The starting design was an 89-residue helical minibinder, and its target was the rhodanese domain of tRNA 2-selenouridine synthase from Salmonella typhimurium. The design had no well-defined place on that domain, so there were no trustworthy contacts to begin from. All structures and binding outcomes described here were computed, not measured.

Target sequence: LLADTPLIDVRAPIEFEQGAMPGAINLPLMMDDERAAVGTCYKRQGADAALALGHRLVCGDIRQQRLEAWKAAYQRFPNGYLCCARGGQRSHIVQRWLQETGIDCPLIEGGYKALRQTAIQATW

Starting binder sequence: DNHISEDLIRRAFAALGGKPENLSEKDMRSFLRIAIEFIKEMREEEDEEESIREIKDFVRDFFAMKDVDVSSEQAQEIVNIIIDYLNNQ

In silico complex, binder last:
């Protein structure tokens, strides 16, 4: 059942390449270079600065292009789930942006790790 | 404006001593887009010397991920090019 459920994975491409659920579609909030810059900013200047940088990087046409990709994926698979390995913060941001356009996209609590545990149980 | 001019790309490559084989024009455009926003955020700091050091470290780290070694002097030149660009908008 879970193997047939479409998943939208909003993690950076390098994270997706390192491990993802079968059938997941990678539609990142931040590309690898963007994630690296935000991560550096977080370590050096804290969470508020990192959030501000993230909004400067993913805004305007870039934000709209990514939002349209998420919308298109949701419309093809309306029971889709958003996945993020690190506590779901990135998926919460994407969910909020989709909600602002009238789309309620459910989340997988705990991200990839929680979903992997459920799939192991279901296959037994 | 989020558009990266061809002139800015050329100046950045010149700061590296020419275009490295393992660094495409697309890579440089991506770097410049991210670096510009990083520098804008870091310039809001009170400590200009610490901010410049952190920006140079970011520049060197970014290119190291592409297997391009950037000296401290080259990183400073790239930072100066970007700041000049920002001051002339």
């Amino acid at each position: 059942l879970l193997a047939d459920t479409p998943l939208i994975d909003v993690r950076a491409p390098i994270e997706f390449e390192q491990g993802a659920m079968p059938g997941a579609i990678n539609l990142p909030l931040m590309m690898d270079d963007e994630r690296a810059a935000v991560g550096t900013c977080y370590k050096r200047q804290g969470a508020d600065a990192a959030l501000a940088l993230g909004h400067r990087l993913v805004c305007g046409d870039i934000r709209q292009q990514r939002l349209e990709a998420w919308k298109a994926a949701y419309q093809r698979f309306p029971n889709g789930y958003l996945c993020c390995a690190r506590g779901g913060q990135r998926s919460h941001i994407v969910q909020r942006w989709l909600q602002e356009t009238g789309i309620d996209c459910p989340l997988i609590e705990g991200g990839y790790k929680a979903l992997r545990q459920t799939a192991i149980q279901a296959t037994w | 404006d989020n558009h990266i001019s061809e002139d800015l790309i050329r100046r950045a490559f010149a700061a590296l001593g020419g275009k490295p084989e393992n660094l495409s024009e697309k890579d440089m455009r991506s770097f410049l887009r991210i670096a510009i926003e990083f520098i804008k955020e870091m310039r809001e700091e009170e400590d200009e010397e610490e901010s410049i050091r952190e920006i140079k470290d970011f520049v060197r780290d970014f290119f190291a991920m592409k297997d391009v070694d950037v000296s401290s002097e080259q990183a400073q030149e790239i930072v100066n090019i970007i700041i000049d660009y920002l001051n002339n908008q």

The first step made the edit Asp27Gln in the binder's second helix, and predicted affinity was lower than for the starting design. The edit removed a negative charge while keeping a polar side chain. Neither version settled on the target, so contacts could not explain the difference.

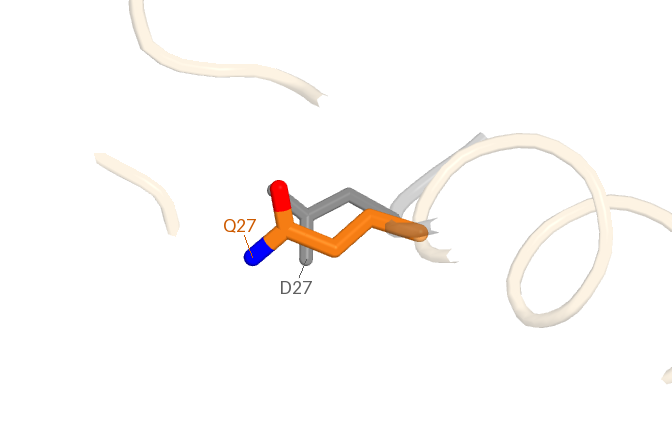
Asp27Gln, with the old side chain in gray and the new one in orange; target residues, blue in these close-ups, are too distant to appear here. Only one of the repeated predictions is pictured each time, with dashes for its possible hydrogen bonds; some don't hold up in repeat predictions, and the text doesn't count them.

Arg33Ile, in the same helix, also lowered predicted affinity. A long, positively charged side chain became a branched hydrophobic one, but the binder's placement was uncertain both before and after. The starting design remained the best design so far.

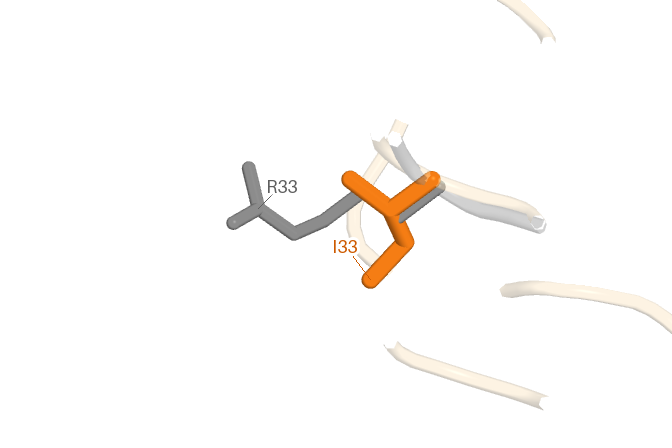
Arg33Ile, with the old binder laid onto the new pose and no target residue near enough to draw.

With Glu54Ile, in the third helix, predicted affinity was higher. The binder now took up a defined position, with Ile54 resting against the target's Arg44. Although arginine ends in a charge, its stem is a run of methylene groups that a hydrophobic neighbor can cover, which may explain the gain. The edit was carried forward.

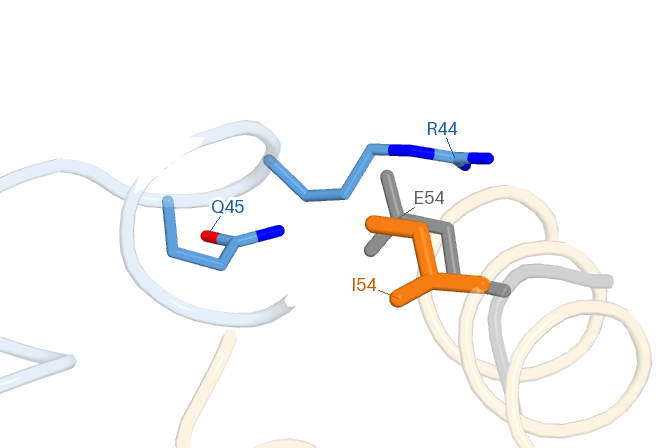
Glu54Ile beside the target's Arg44 and Gln45.

The next step, Ile54Leu, gave lower predicted affinity than the best design so far. Isoleucine had leaned on the target's Arg44, whereas the leucine variant could not be placed reliably. The two residues are isomers that branch at different carbons, so the position seemed to need a particular shape as well as hydrophobicity.

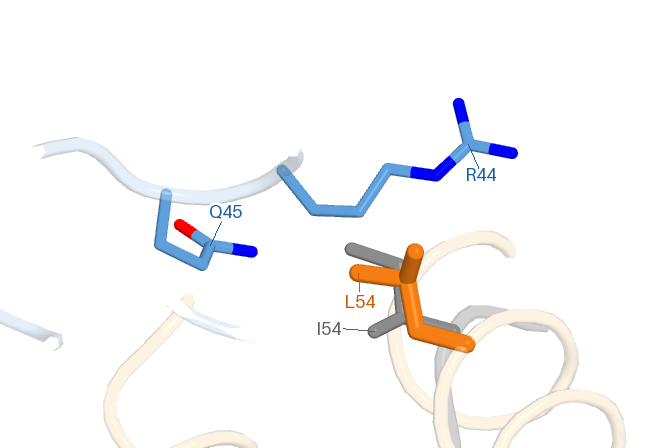
Ile54Leu near the target's Arg44 and Gln45.

Predicted affinity fell sharply with Arg33Met. In the best design so far, the binder's Arg33 formed a salt bridge with the target's Glu34, hydrogen bonded to the backbone of its Leu57 and lay against its Ile62, despite the like charge of the target's Arg66 nearby. Methionine is long and flexible but can supply neither the charge nor the hydrogen bond donor, a likely reason the binder lost its defined pose.

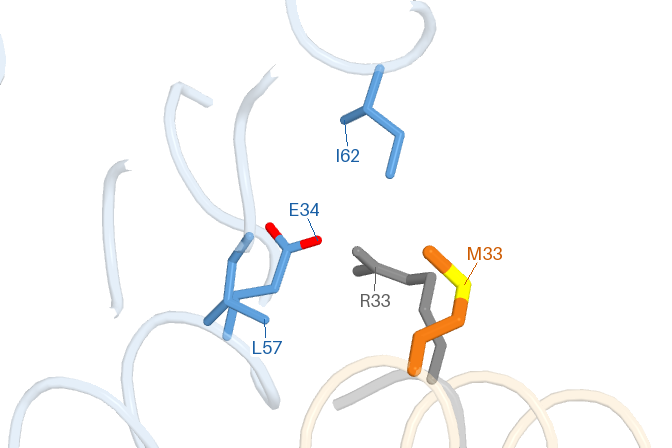
Arg33Met with the target's Glu34, Leu57 and Ile62.

Asp57Arg, in the third helix, made predicted affinity lower. The binder's Asp57 had formed a salt bridge with the target's Arg44, and the variant had no dependable placement. Reversing the charge presumably turned an attraction into a repulsion.

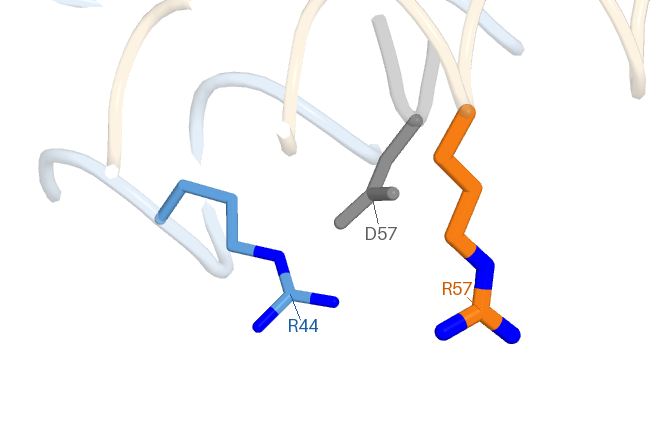
Asp57Arg and the target's Arg44.

For Arg33His, predicted affinity was much lower. Arginine's links to the target's Glu34, Leu57 and Ile62 gave way to an uncertain pose. Histidine can donate a hydrogen bond, but it is shorter and mostly uncharged at neutral pH, so it probably could not serve the same partners.

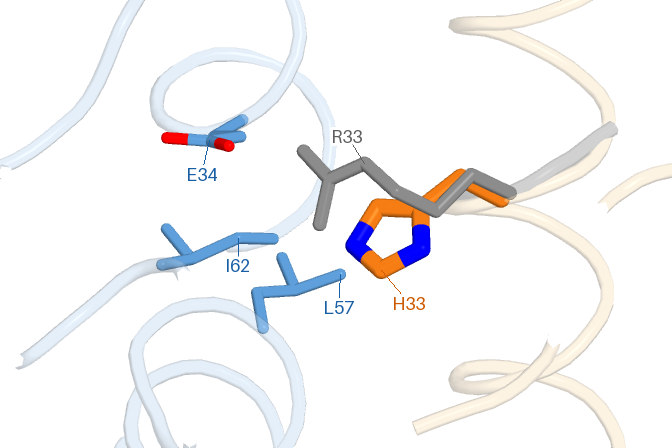
Arg33His among the target's Glu34, Leu57 and Ile62.

Glu37Asp, in the second helix, brought a large drop in predicted affinity. The binder's Glu37 had lain against the target's Arg56 and Leu57 and formed a salt bridge with that arginine, while the variant found no clear position. Aspartate keeps the charge but is one methylene shorter and less favorable in a helix, so reach, helix stability or both may have suffered.

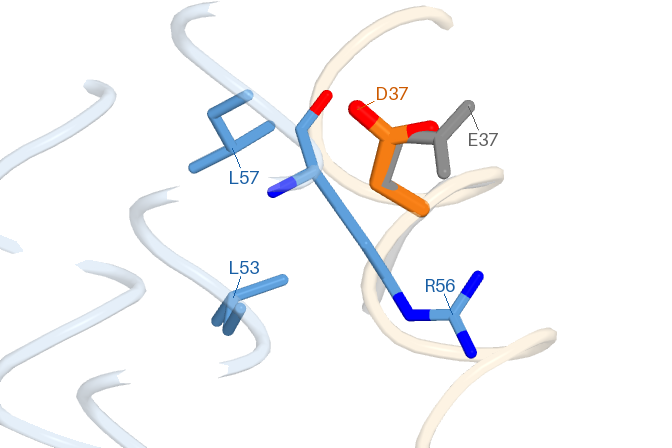
Glu37Asp, laid onto the earlier design's pose, with the target's Leu53, Arg56 and Leu57.

Phe62Tyr, in the third helix, raised predicted affinity. The binder's phenylalanine had rested on the target's Asp33, and tyrosine kept that contact while adding a hydrogen bond to it. The binder's Ser30 also gained a hydrogen bond to that aspartate, although the binder's Lys66 lost its salt bridge there and its Phe38 lost contact with the target's Leu53. A ring bearing a hydroxyl plausibly suited an acidic neighbor better than a bare ring did. Tyr62 joined Ile54 in the best design so far.

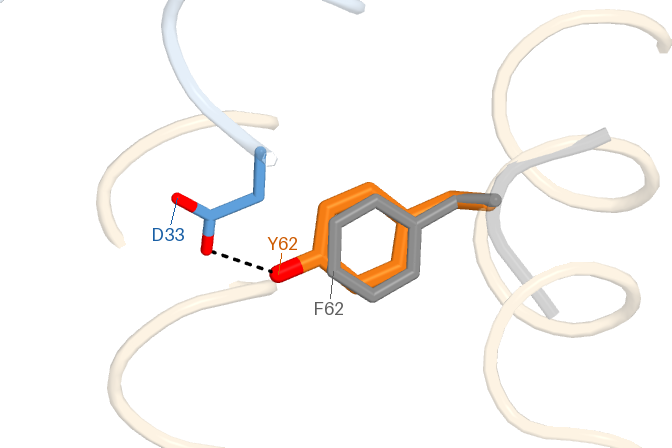
Phe62Tyr next to the target's Asp33.

After Met42Arg, in the second helix, predicted affinity was far lower. Methionine had nestled against the target's Cys41 and Gln45, and with arginine the pose became unreliable. A bulky positive group may have fitted poorly among these uncharged neighbors, especially with the target's Arg44 on the same stretch.

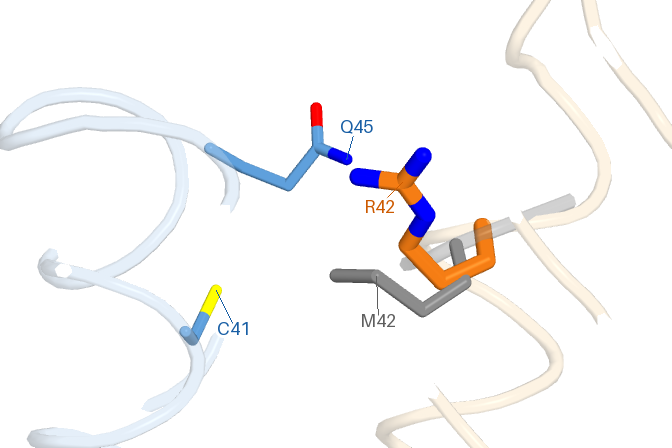
Met42Arg, laid onto the earlier design's pose, with the target's Cys41 and Gln45.

Phe38Leu, one helical turn away, cut predicted affinity steeply. The binder's aromatic ring had covered the target's Thr40 and Cys41, but the leucine variant did not dock with any certainty. Leucine is hydrophobic too, which suggested that the ring's size or flat face mattered.

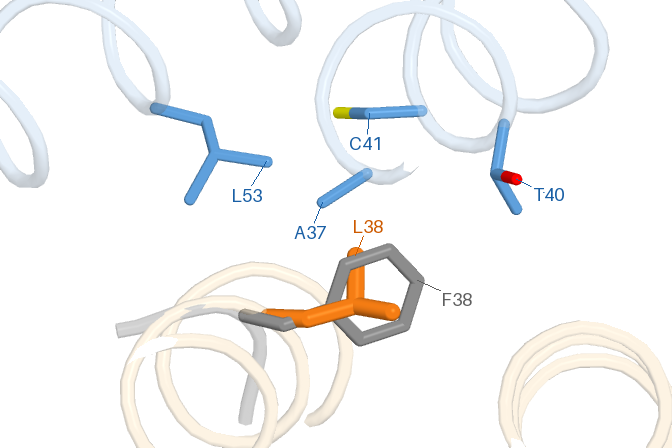
Phe38Leu facing the target's Ala37, Thr40, Cys41 and Leu53.

The following step, Phe38Ile, likewise left predicted affinity much lower. Again, the ring's contacts with the target's Thr40 and Cys41 were replaced by an ill-defined pose. Since neither branching pattern made up for the ring, the smaller side chains probably left too much space unfilled.

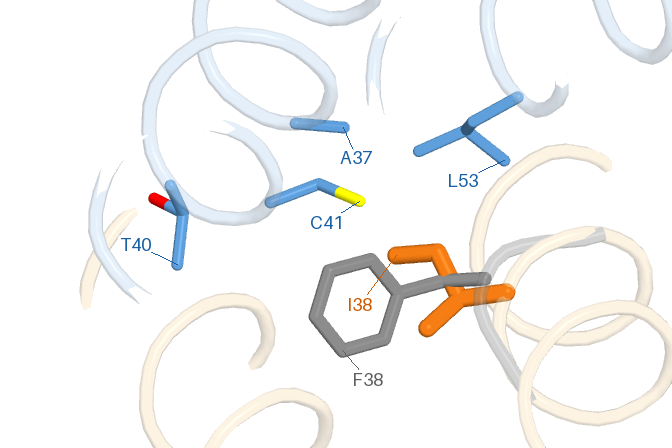
Phe38Ile facing the target's Ala37, Thr40, Cys41 and Leu53.

Arg33Asn lowered predicted affinity by a wide margin, and the binder no longer had a settled position. Asparagine is polar, but it is neutral and short. It could not reproduce the salt bridge to the target's Glu34 and probably could not reach the target's Leu57 backbone or Ile62.

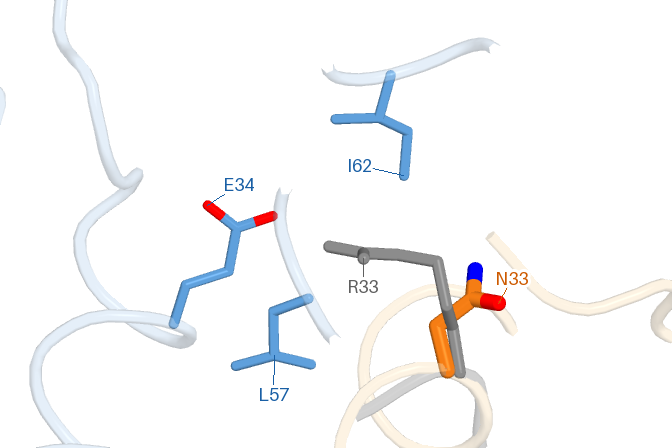
Arg33Asn, laid onto the earlier design's pose, with the target's Glu34, Leu57 and Ile62.

With Phe58Leu, in the third helix, predicted affinity was far lower. The binder stayed docked, and leucine touched the target's Ala37 as phenylalanine had. The binder's Phe38 even gained contacts with the target's Ala37 and Leu53, while its Tyr62 lost the hydrogen bond to the target's Asp33. These shifts did not clearly account for so large a drop, though the smaller side chain may have filled the interface or supported the binder's fold less well.

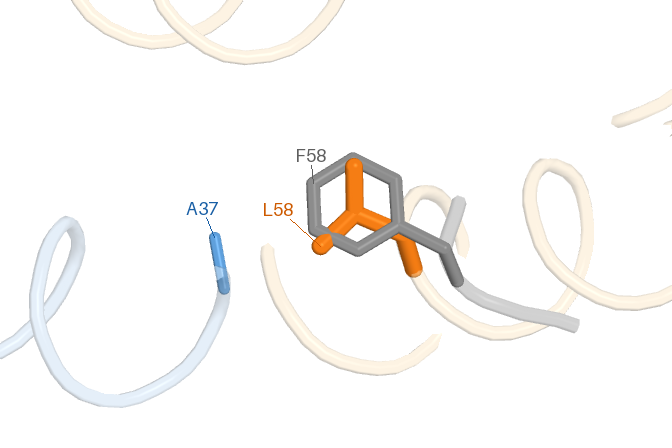
Phe58Leu against the target's Ala37.

Arg33Phe produced a steep fall in predicted affinity and left the pose in doubt. An aromatic ring offers bulk, but no charge for the target's Glu34 and no donor for the backbone of its Leu57. Taken with the other replacements here, this suggested that the position needed arginine's combination of length, charge and hydrogen bonding.

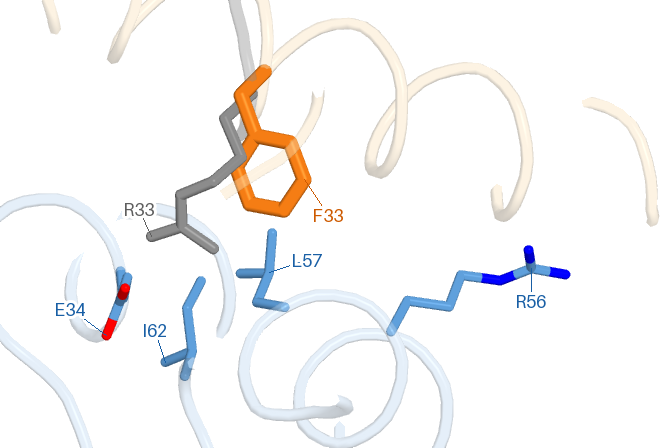
Arg33Phe with the target's Glu34, Arg56, Leu57 and Ile62.

Predicted affinity rose with Ile34Val, in the second helix. Valine touched the same target residues as isoleucine, namely Asp33, Glu34 and Leu57, so the visible changes lay elsewhere. The binder's Phe38 gained contacts with the target's Ala37 and Leu53, and its Glu50 formed a salt bridge with the target's Arg44. In exchange, the binder's Glu41 and Met65 parted from the target's Ala49 and Ala36, respectively, and its Tyr62 lost the hydrogen bond to the target's Asp33. Trimming one methylene may have let the helix seat more comfortably, and Val34 was kept.

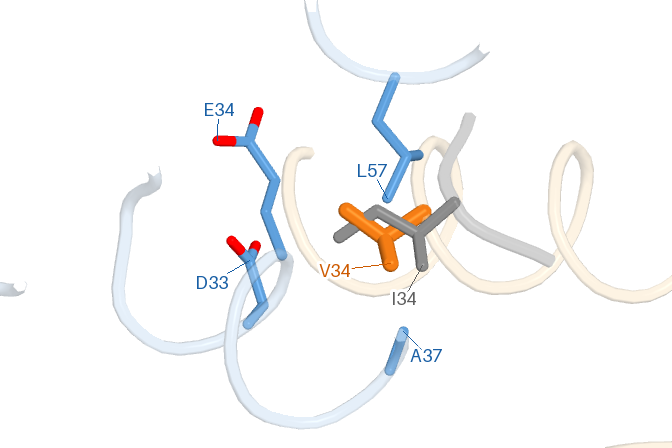
Ile34Val with the target's Asp33, Glu34, Ala37 and Leu57.

Glu41Phe, further along that helix, gave higher predicted affinity. Glutamate had touched the target's Leu53 and formed a salt bridge with its Arg56. Phenylalanine gave up that bridge and spread across the target's Ala49, Ala52, Leu53 and Arg56, a largely nonpolar patch that probably suited a ring better than a carboxylate. Elsewhere, the binder's Asp61 gained a hydrogen bond to the target's Thr40 and a salt bridge with its Lys43, and the binder's Lys66 paired with the target's Asp32. The binder's Glu37 stopped packing against the target's Arg56 but kept its salt bridge. This variant became the best design so far.

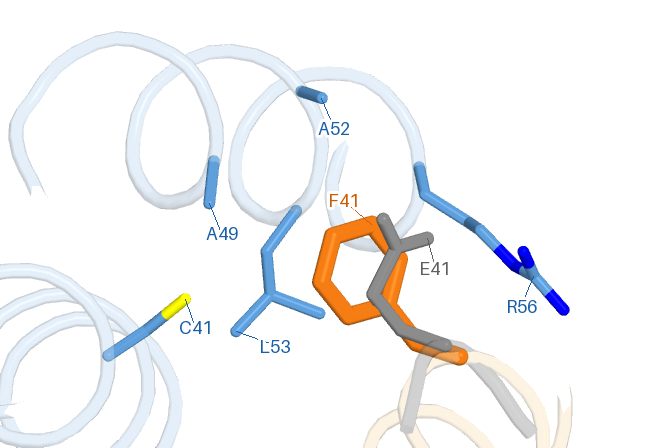
Glu41Phe with the target's Cys41, Ala49, Ala52, Leu53 and Arg56.

Val34Ile restored the original residue alongside Phe41, and predicted affinity was much lower. The side chain still met the target's Asp33, Glu34 and Leu57. However, hydrogen bonds from the binder's Phe31 backbone to the target's Asp33 and from the binder's Asp61 to the target's Thr40 disappeared, as did the contact between the binder's Met65 and the target's Ile14. Valine had now been favored in both backgrounds, suggesting a tight spot where extra bulk disturbed distant contacts.

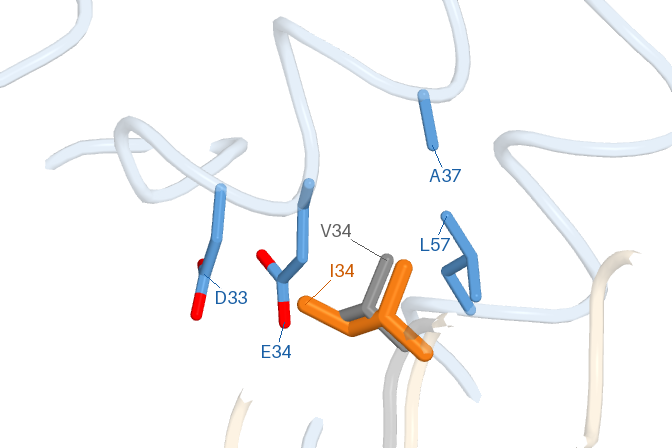
Val34Ile with the target's Asp33, Glu34, Ala37 and Leu57.

Glu37Pro sent predicted affinity far lower. Glutamate had bridged to the target's Arg56 and rested on its Leu57, whereas the proline variant had no convincing placement. Proline removes the charge and lacks the backbone NH needed within a helix, so it may also have distorted this part of the binder.

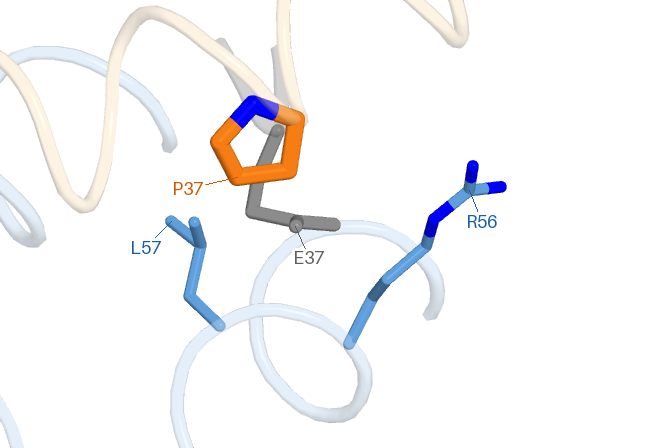
Glu37Pro, laid onto the earlier design's pose, with the target's Arg56 and Leu57.

The best design overall combined Glu54Ile, Phe62Tyr, Ile34Val and Glu41Phe. Its predicted affinity was far higher than that of the start, and its second and third helices formed a confidently modelled interface with a mostly helical face of the target.

Final binder sequence: DNHISEDLIRRAFAALGGKPENLSEKDMRSFLRVAIEFIKFMREEEDEEESIRIIKDFVRDYFAMKDVDVSSEQAQEIVNIIIDYLNNQ

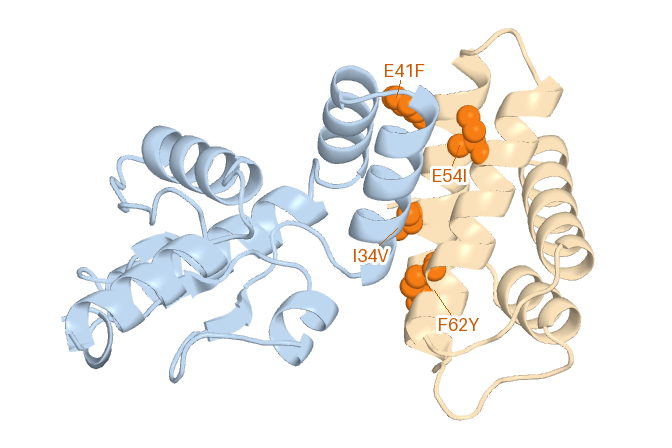
The final complex, with the target in pale blue, the binder in pale orange and the side chains that differ from the start as orange spheres.

Against this target, the predictions favored a hydrophobic center built from well-fitted side chains. Phenylalanines at binder positions 38, 41 and 58 together covered the target's Ala36, Ala37, Thr40, Cys41, Ala49, Ala52 and Leu53. The binder's Ile54 and Met42 suited the edge formed by the target's Arg44 and Gln45, and the small Val34 suited the space by the target's Asp33, Glu34 and Leu57. Tyrosine was preferred at binder position 62, where it lay on the target's Asp32 and Asp33, although its hydrogen bond did not persist.

Around that center, the predictions favored matched charges with enough reach: the binder's Arg33 for the target's Glu34 and Leu57 backbone, its Glu37 for the target's Arg56, and its Asp57 for the target's Arg44. The binder's Glu44, Glu50, Asp61 and Lys66 added salt bridges but were never edited themselves. Predicted affinity argued against replacing the binder's Arg33, shrinking the rings at 38 or 58, enlarging Val34, shortening Glu37 or making it proline, using leucine at 54, and putting arginine at 42 or 57.